Reading mutations in a minibinder against a sugar epimerase

The target is a nucleoside-diphosphate-sugar epimerase, or one domain of it: MTTEQDAPSAASPRIASEEAAAAAASRGVRAIVIRLPPSVHGDGDHGFVPLLIGIARAKGLSVYAGEGGNLWAAVHRLDAARLYRLALEKGKAGIRYHGVAEEGVRFREIAEVISRRLNVPVVSKSPEEAAVHFGWIAYFAAMDNLASSKRTREELGWKGADIDRPVYFGG

The starting binder has 67 residues: PPRVEVVLIVDWDDFPDAPLISAYRKVDGRVELVRLIEFPPSPASEAALAQHLSIEPELFRLLREDR

Predicted complex (target, then binder):
């Protein structure tokens, strides 16, 4: 479980955000950092869900590895937008906030929603076969990514999933 | 001349080298967008800017309420 207090590591490629925050701080500017989870969803989102939809559409099936029990943290893009406003109004300099509404959604559930909306089969594959299916995002499609937004909710009054979530769909 | 008082830095696991940076000032207790800043520029940064603008409707309403 990743919390807002966890420091970035050399294996975590978030150095650009830390450099931008430091540059702002050196000029006396309040820097607010918001980290978004791998599943940001809703019309016009960006992140891994549109890539999953694109792969499923192009290949004609939606895939998960093994039992598909790996977990992805998630947020609807409109809930994230409410967090941006709260952070600008009440956020503290040098504090990282997490835009996580759901701490873990089973990847199989994501794959099943994609299957229904695109009208393609959903299929379990071995980890090796799933890696071929997903290509460069295979690592992320198989990872277990639990994240917490406890600090964000407590400090900013952000409610997380306050909007009825539309089904994952890329059109 | 507009001074930047707050920056909002949004990052993602899938775009770690291209955070979206937006800069704001306060006018009479309200935040006003001064500019968008990328770090660094790239085709991914341009796509992220377009998404950033589309996913912050509440922020743009706040910036426009007092014109």
């Amino acid at each position: 479980m990743t919390t807002e207090q966890d420091a970035p590591s050399a294996a975590s490629p978030r150095i650009a955000s830390e450099e931008a925050a430091a540059a702002a701080a050196s000029r006396g500017v309040r820097a607010i950092v918001i980290r978004l989870p791998p599943s940001v969803h809703g019309d016009g989102d960006h992140g891994f869900v549109p890539l999953l939809i694109g792969i499923a559409r192009a290949k004609g099936l939606s895939v998960y590895a093994g039992e598909g029990g790996n977990l992805w943290a998630a947020v609807h893009r409109l809930d994230a937008a409410r967090l941006y406003r709260l952070a600008l109004e009440k956020g503290k300099a040098g504090i990282r906030y997490h835009g996580v509404a759901e701490e873990g959604v089973r990847f199989r559930e994501i794959a099943e929603v994609i299957s229904r909306r695109l009208n393609v089969p959903v299929v379990s594959k071995s980890p090796e076969e799933a890696a071929v299916h997903f290509g460069w995002i295979a690592y992320f499609a198989a990872m277990d990514n639990l994240a917490s937004s406890k600090r964000t909710r407590e400090e900013l009054g952000w409610k997380g999933a306050d909007i009825d979530r539309p089904v994952y769909f890329g059109g | 001349p507009p001074r930047v008082e707050v920056v909002l830095i949004v990052d993602w696991d899938d775009f770690p080298d291209a955070p979206l940076i937006s800069a704001y000032r306060k006018v009479d207790g309200r935040v006003e967008l001064v500019r968008l800043i990328e770090f660094p520029p790239s085709p991914a940064s341009e796509a992220a800017l377009a998404q950033h603008l589309s996913i912050e409707p509440e922020l743009f309403r706040l910036l426009r309420e007092d014109r």

The binder's first strand pairs, backbone to backbone, with the target's Arg30 to Leu36. Its helix lies by the target helix bearing Arg77, Tyr84 and Leu88. Every structure and binding verdict here comes from computation, with no experiment behind it. Each mutant is made from the best design so far, called the working design, and compared with it.

Binder Ile55, in the helix, rests against target Arg77 and Tyr84. Should the Ile55Glu mutant bind worse than the starting design? Yes, it is predicted to bind worse, and Ile55 stays. The mutant cannot be placed reliably on the target, but a charged group is probably a poor substitute for hydrocarbon beside the tyrosine ring.

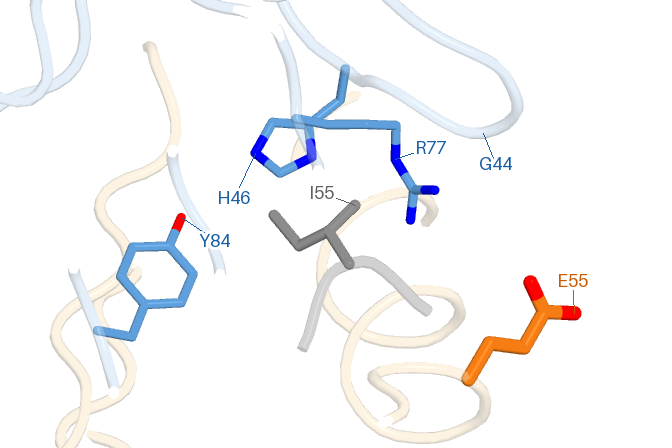
Ile55Glu, overlaid on the earlier pose near target His46, Arg77 and Tyr84, with the old side chain gray, the new one orange and target residues blue. Here and below, any dashes link polar atoms that lie close in one sampled model; only those that persist from model to model count as bonds in the text.

Binder Tyr24, on the second strand, touches target Leu88. Would passing over Tyr24Ser mean missing a better binder? No, predicted binding declines steeply. No trustworthy pose emerges; serine may simply be too small and polar to cover the leucine.

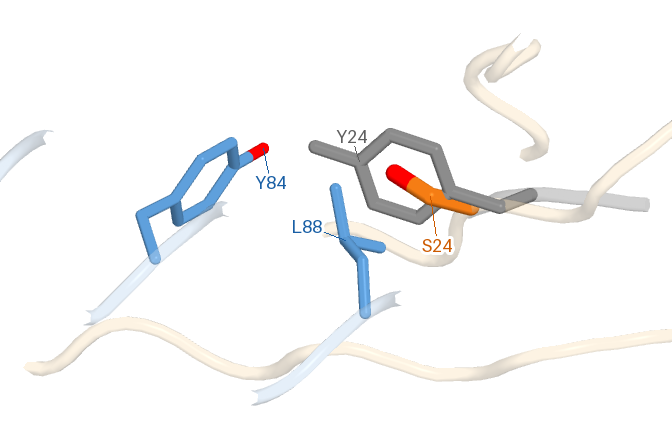
Tyr24Ser with target Tyr84 and Leu88.

Binder Asp11 forms salt bridges with target Arg14 and Arg35 and a hydrogen bond with Ser17, while binder Ala44 and Arg64 have no lasting contacts. If we introduce Asp11Glu, Ala44Glu and Arg64Asp, should we expect an improvement? Yes, better binding is expected, and all three enter the working design.

Glu11 keeps the strand pairing and the bond to target Ser17, lies along Val33 and Arg35, and now forms its salt bridge with Arg96. Binder Glu44 meets target Trp136, and binder Asp64 stays free. Elsewhere, binder Glu58 reaches target Ala81, and binder Asp66 pairs with target Arg85. Glutamate's longer reach may help, but no single mutation can take the credit.

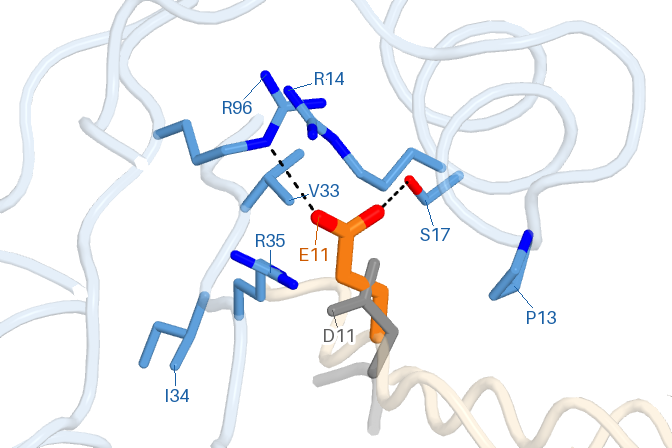
Asp11Glu with target Arg14, Ser17, Val33, Arg35 and Arg96.

Binder Leu8 now nestles among target Ile32, Ile34, Tyr84 and Leu88. Binder Gln51 hydrogen-bonds to the backbone of target Pro38 and touches Val40 and Phe48, while binder Ile55 meets target Val40, Arg77, Ala80, Ala81 and Tyr84. Do Leu8Phe, Gln51Phe and Ile55Glu bring stronger binding? No, modelled binding weakens greatly, with no dependable pose. Ile55Glu was already unfavorable alone, and the two rings may add crowding.

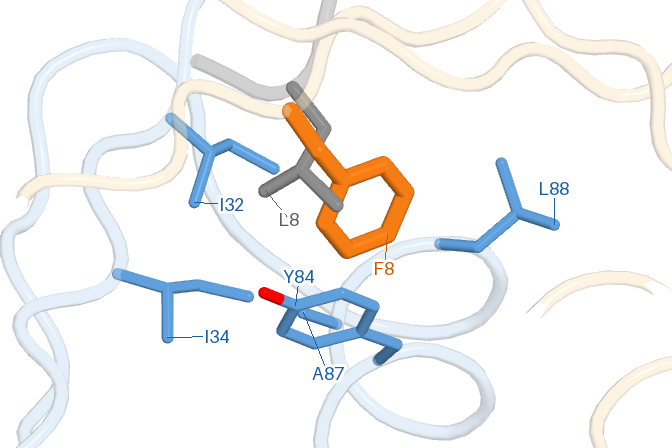
Leu8Phe with target Ile32, Ile34, Tyr84 and Leu88.

Binder Val10 touches target Leu36, binder Glu44 touches target Trp136, and binder Ile55 fills the same largely nonpolar patch. Should a mutant with Val10Glu, Glu44Ile and Ile55Asp bind worse? Yes, far worse by prediction. Its placement is uncertain, but burying acids where valine and isoleucine sat would plausibly be costly, since charges must shed water to enter such sites.

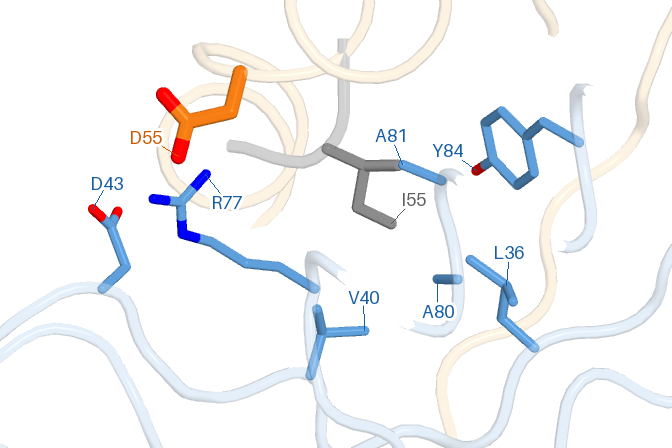
Ile55Asp, overlaid on the earlier pose near target Val40, Arg77, Ala80, Ala81 and Tyr84.

Binder Asp13, in the loop after the first strand, now only grazes target Arg35. Would leaving out Asp13Pro cost us a better binder? Yes, it is predicted to bind better, and it joins the working design. The proline settles against target Arg35. Binder Pro16 gains target Ile15, and binder Glu58 trades target Ala81 for a salt bridge with Arg77. Proline's ring probably supplies packing surface while steadying the loop.

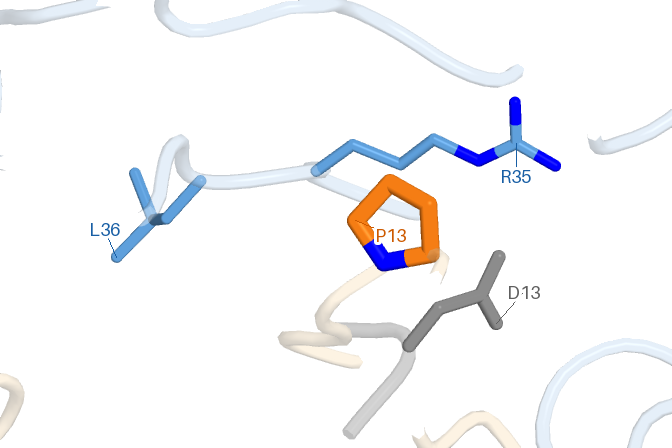
Asp13Pro beside target Arg35 and Leu36, with the old binder overlaid on the new pose.

Binder Val7 and Glu11 both share in the strand pairing; the valine also touches target Val29, and the glutamate bonds with target Ser17, Arg35 and Arg96. Should we expect a gain from Val7Ala with Glu11Pro? No, expect a decline. Ala7 keeps its backbone bonds but loses target Val29. Pro11 still touches target Ser17 and Val33, without the hydrogen bonds or salt bridges. Proline lacks both a charge and a backbone NH, so it likely suits this strand poorly, though either mutation could contribute.

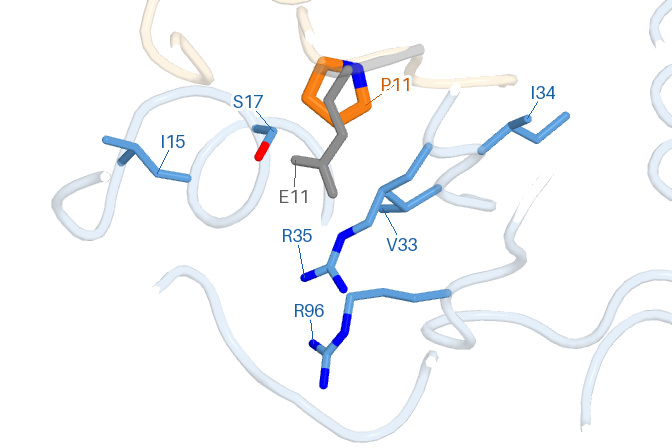
Glu11Pro with target Ser17, Val33, Ile34, Arg35 and Arg96.

Binder Val7 therefore remains against target Val29. Does Val7Lys strengthen binding? No, computed binding is much weaker. Lysine preserves that contact and the strand pairing, but brings its positive charge near target Arg27, so repulsion is a likely cause. The salt bridge from binder Glu58 to target Arg77 also disappears.

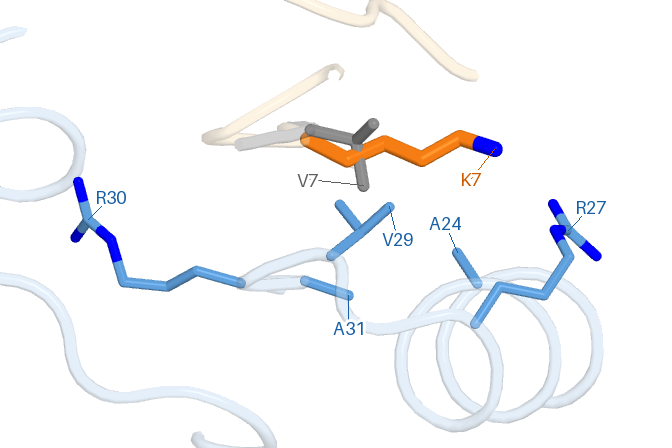
Val7Lys with target Arg27, Val29 and Arg30.

Binder Glu5 pairs through its backbone with target Arg30, and binder Ala47 sits against target Phe48. Should Glu5Lys with Ala47Gly bind worse than the working design? Yes, the prediction is far worse, and there is no reliable pose to explain it. Lysine may be unwelcome near the arginine, and glycine both removes a methyl group and tends to loosen helices.

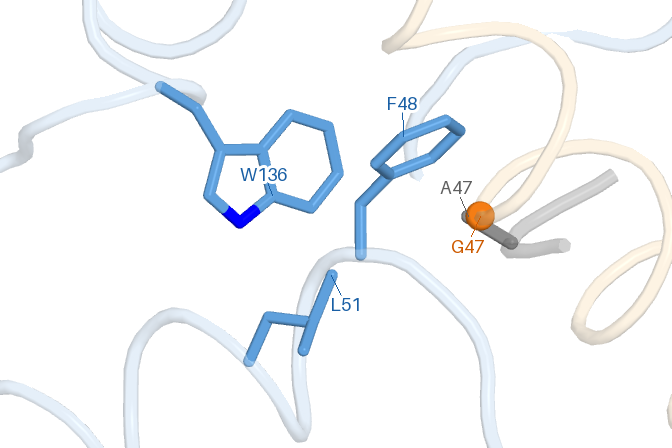
Ala47Gly, overlaid on the earlier pose near target Phe48, Leu51 and Trp136.

Binder Glu58 has its salt bridge with target Arg77 and also touches Leu78. Would discarding Glu58Met mean losing a better binder? No, predicted binding drops sharply. Methionine finds no lasting partner, and the binder adopts a different pose, suggesting that the charge pair helps position the helix.

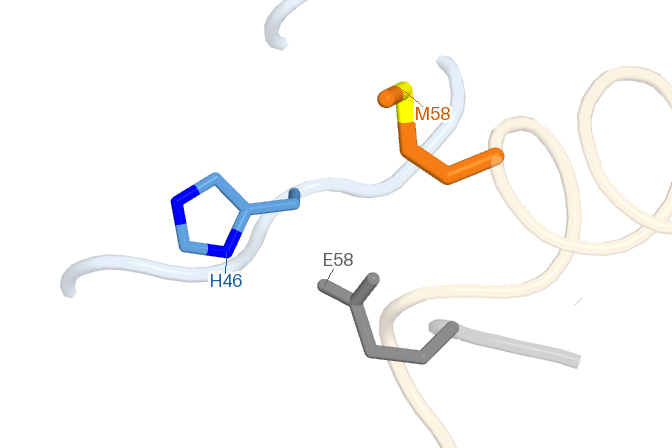
Glu58Met with target His46, the old binder overlaid on the new pose.

Binder Asp14 hydrogen-bonds to target Tyr139 and touches Met143, binder Tyr24 covers target Leu88, and binder Val34 has no regular partner. If we introduce Asp14Gly, Tyr24Phe and Val34Leu, should the binder improve? No, a large decline is expected. Gly14 merely brushes target Tyr139 and Phe140, whereas binder Phe24 keeps the leucine contact and binder Leu34 stays free. The weakened loop contact is the most visible suspect, though it is not tested alone.

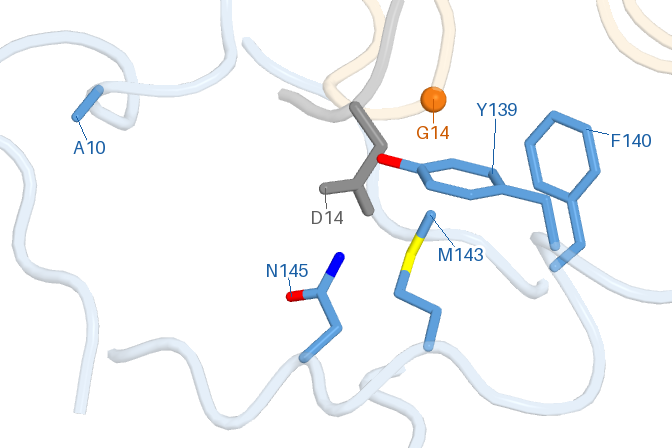
Asp14Gly with target Tyr139, Phe140 and Met143.

Toward opposite ends of the binder helix, Pro43 touches target Trp136 and Leu62 touches target Ala81 and Arg82. Do Pro43Phe and Leu62Val make binding stronger? No, it is modelled as much weaker. Neither new side chain holds a contact, the pose shifts, and binder Asp14 moves from target Tyr139 and Met143 to Phe48. Staying nonpolar is apparently not enough when size and shape change.

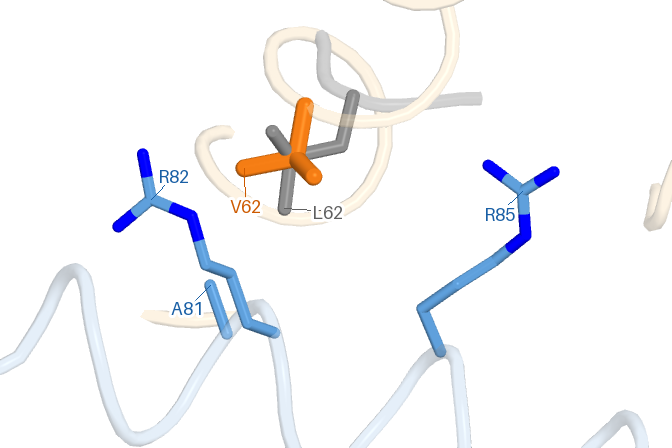
Leu62Val with target Ala81, Arg82 and Arg85.

Binder Phe15 lies against target Phe48 and Phe140, and binder Leu59 against target Tyr84, Arg85 and Leu88. Should Phe15Leu with Leu59Ile bind worse? Yes, it is predicted to bind far worse. Leu15 touches target Tyr139 and Phe140 but misses Phe48; Ile59 touches target Ala81 and Tyr84 but misses Arg85 and Leu88. Binder Glu44 also loses target Trp136. Together, these conservative swaps seem to disturb a close fit.

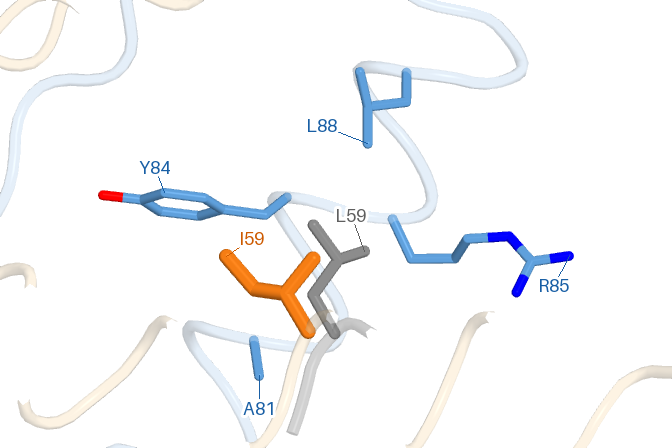
Leu59Ile with target Ala81, Tyr84, Arg85 and Leu88.

Binder Phe15 and Ala47 share target Phe48, while binder Leu62 rests on target Ala81 and Arg82. Would skipping the mutant with Phe15Met, Ala47Ile and Leu62Glu mean missing a better binder? No, computed binding falls a long way. Ile47 reaches target Phe48 and Trp136, but binder Met15 has no stable contact and binder Glu62 only skims target Leu78. Those losses probably outweigh any added packing.

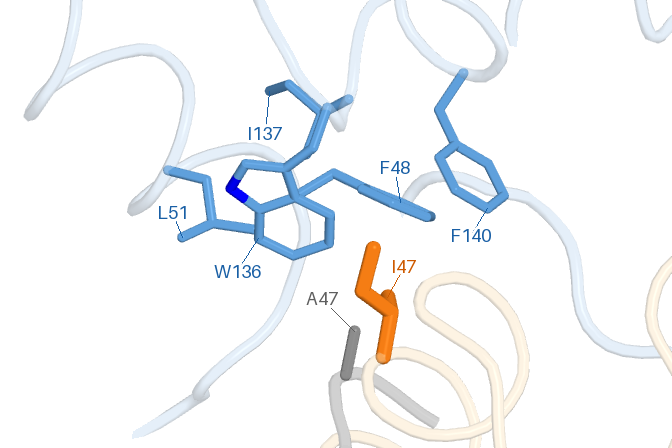
Ala47Ile with target Phe48, Leu51, Trp136 and Phe140.

Binder Leu63 leans on target Arg85. Should we expect Leu63Glu to improve matters? No, expect a large decline. Although an acid could in principle pair with arginine, this one makes no lasting contact, and binder Leu59 loses target Tyr84. Nonpolar packing along the arginine appears to serve better here.

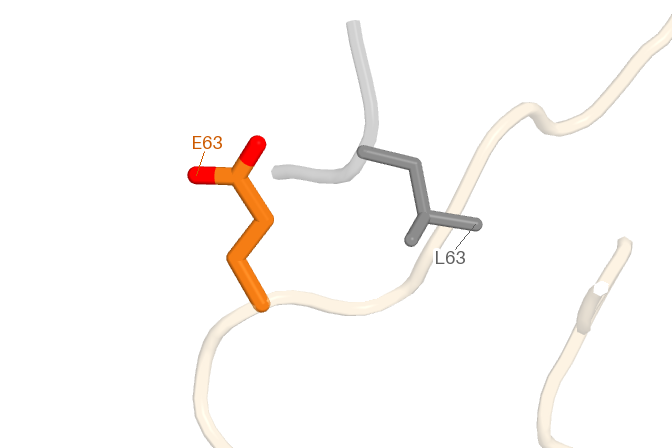
Leu63Glu, with the old binder overlaid on the new pose and no target residue near enough to draw.

Binder Pro16 touches target Ile15 and shares a backbone hydrogen bond with target Ala16, while binder Ala50 touches target His46. Do Pro16Tyr and Ala50Glu bring stronger binding? Yes, stronger binding is predicted, and both are kept. Tyr16 has no steady partner, Glu50 stays against target His46, and binder Ser54 joins it there. Binder Asp14 loses target Met143, and binder Pro19 loses target Ser17. A better fit around the histidine is possible, but the contacts do not clearly explain the gain.

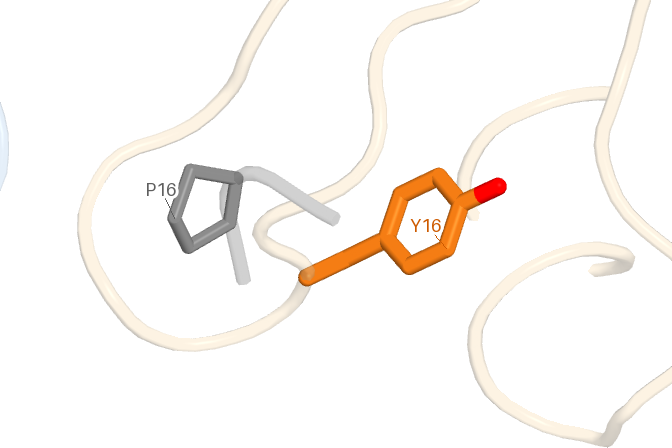
Pro16Tyr, with the old binder overlaid on the new pose and no target residue within drawing range.

The best design overall carries Asp11Glu, Asp13Pro, Pro16Tyr, Ala44Glu, Ala50Glu and Arg64Asp. Its interface is modelled with confidence, and it is predicted to bind far better than the start.

Its sequence is: PPRVEVVLIVEWPDFYDAPLISAYRKVDGRVELVRLIEFPPSPESEAALEQHLSIEPELFRLLDEDR

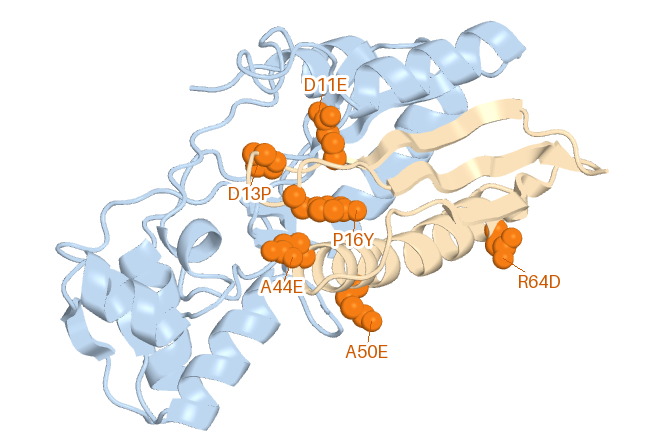
The final complex, with the target pale blue, the binder pale orange and side chains that differ from the start as orange spheres.

Against this target, the predictions favor a binder strand, positions 5 to 11, paired with target Arg30 to Leu36. It has aliphatic side chains from 6 to 10 and ends in a glutamate within reach of target Arg35 and Arg96. In the following loop they favor Pro13, the only gain shown by a lone mutation. Combined mutants also support keeping binder Asp14 against target Tyr139 and binder Phe15 among target Phe48, Trp136 and Phe140.

On the binder's second strand, the predictions favor tyrosine over serine at 24 to cover target Leu88. Along the binder helix they favor Ile55, Leu59, Leu62 and Leu63 against the target helix, and Glu58 paired with target Arg77. Support for binder Pro43, Glu44, Ala47 and Glu50, as for Leu59 and Leu62, comes only from mutations made together. The predictions disfavor acids at binder positions 55 and 63, lysine at 7 and methionine at 58, and, less certainly, proline within the paired strand or reshaped side chains at the snug nonpolar sites.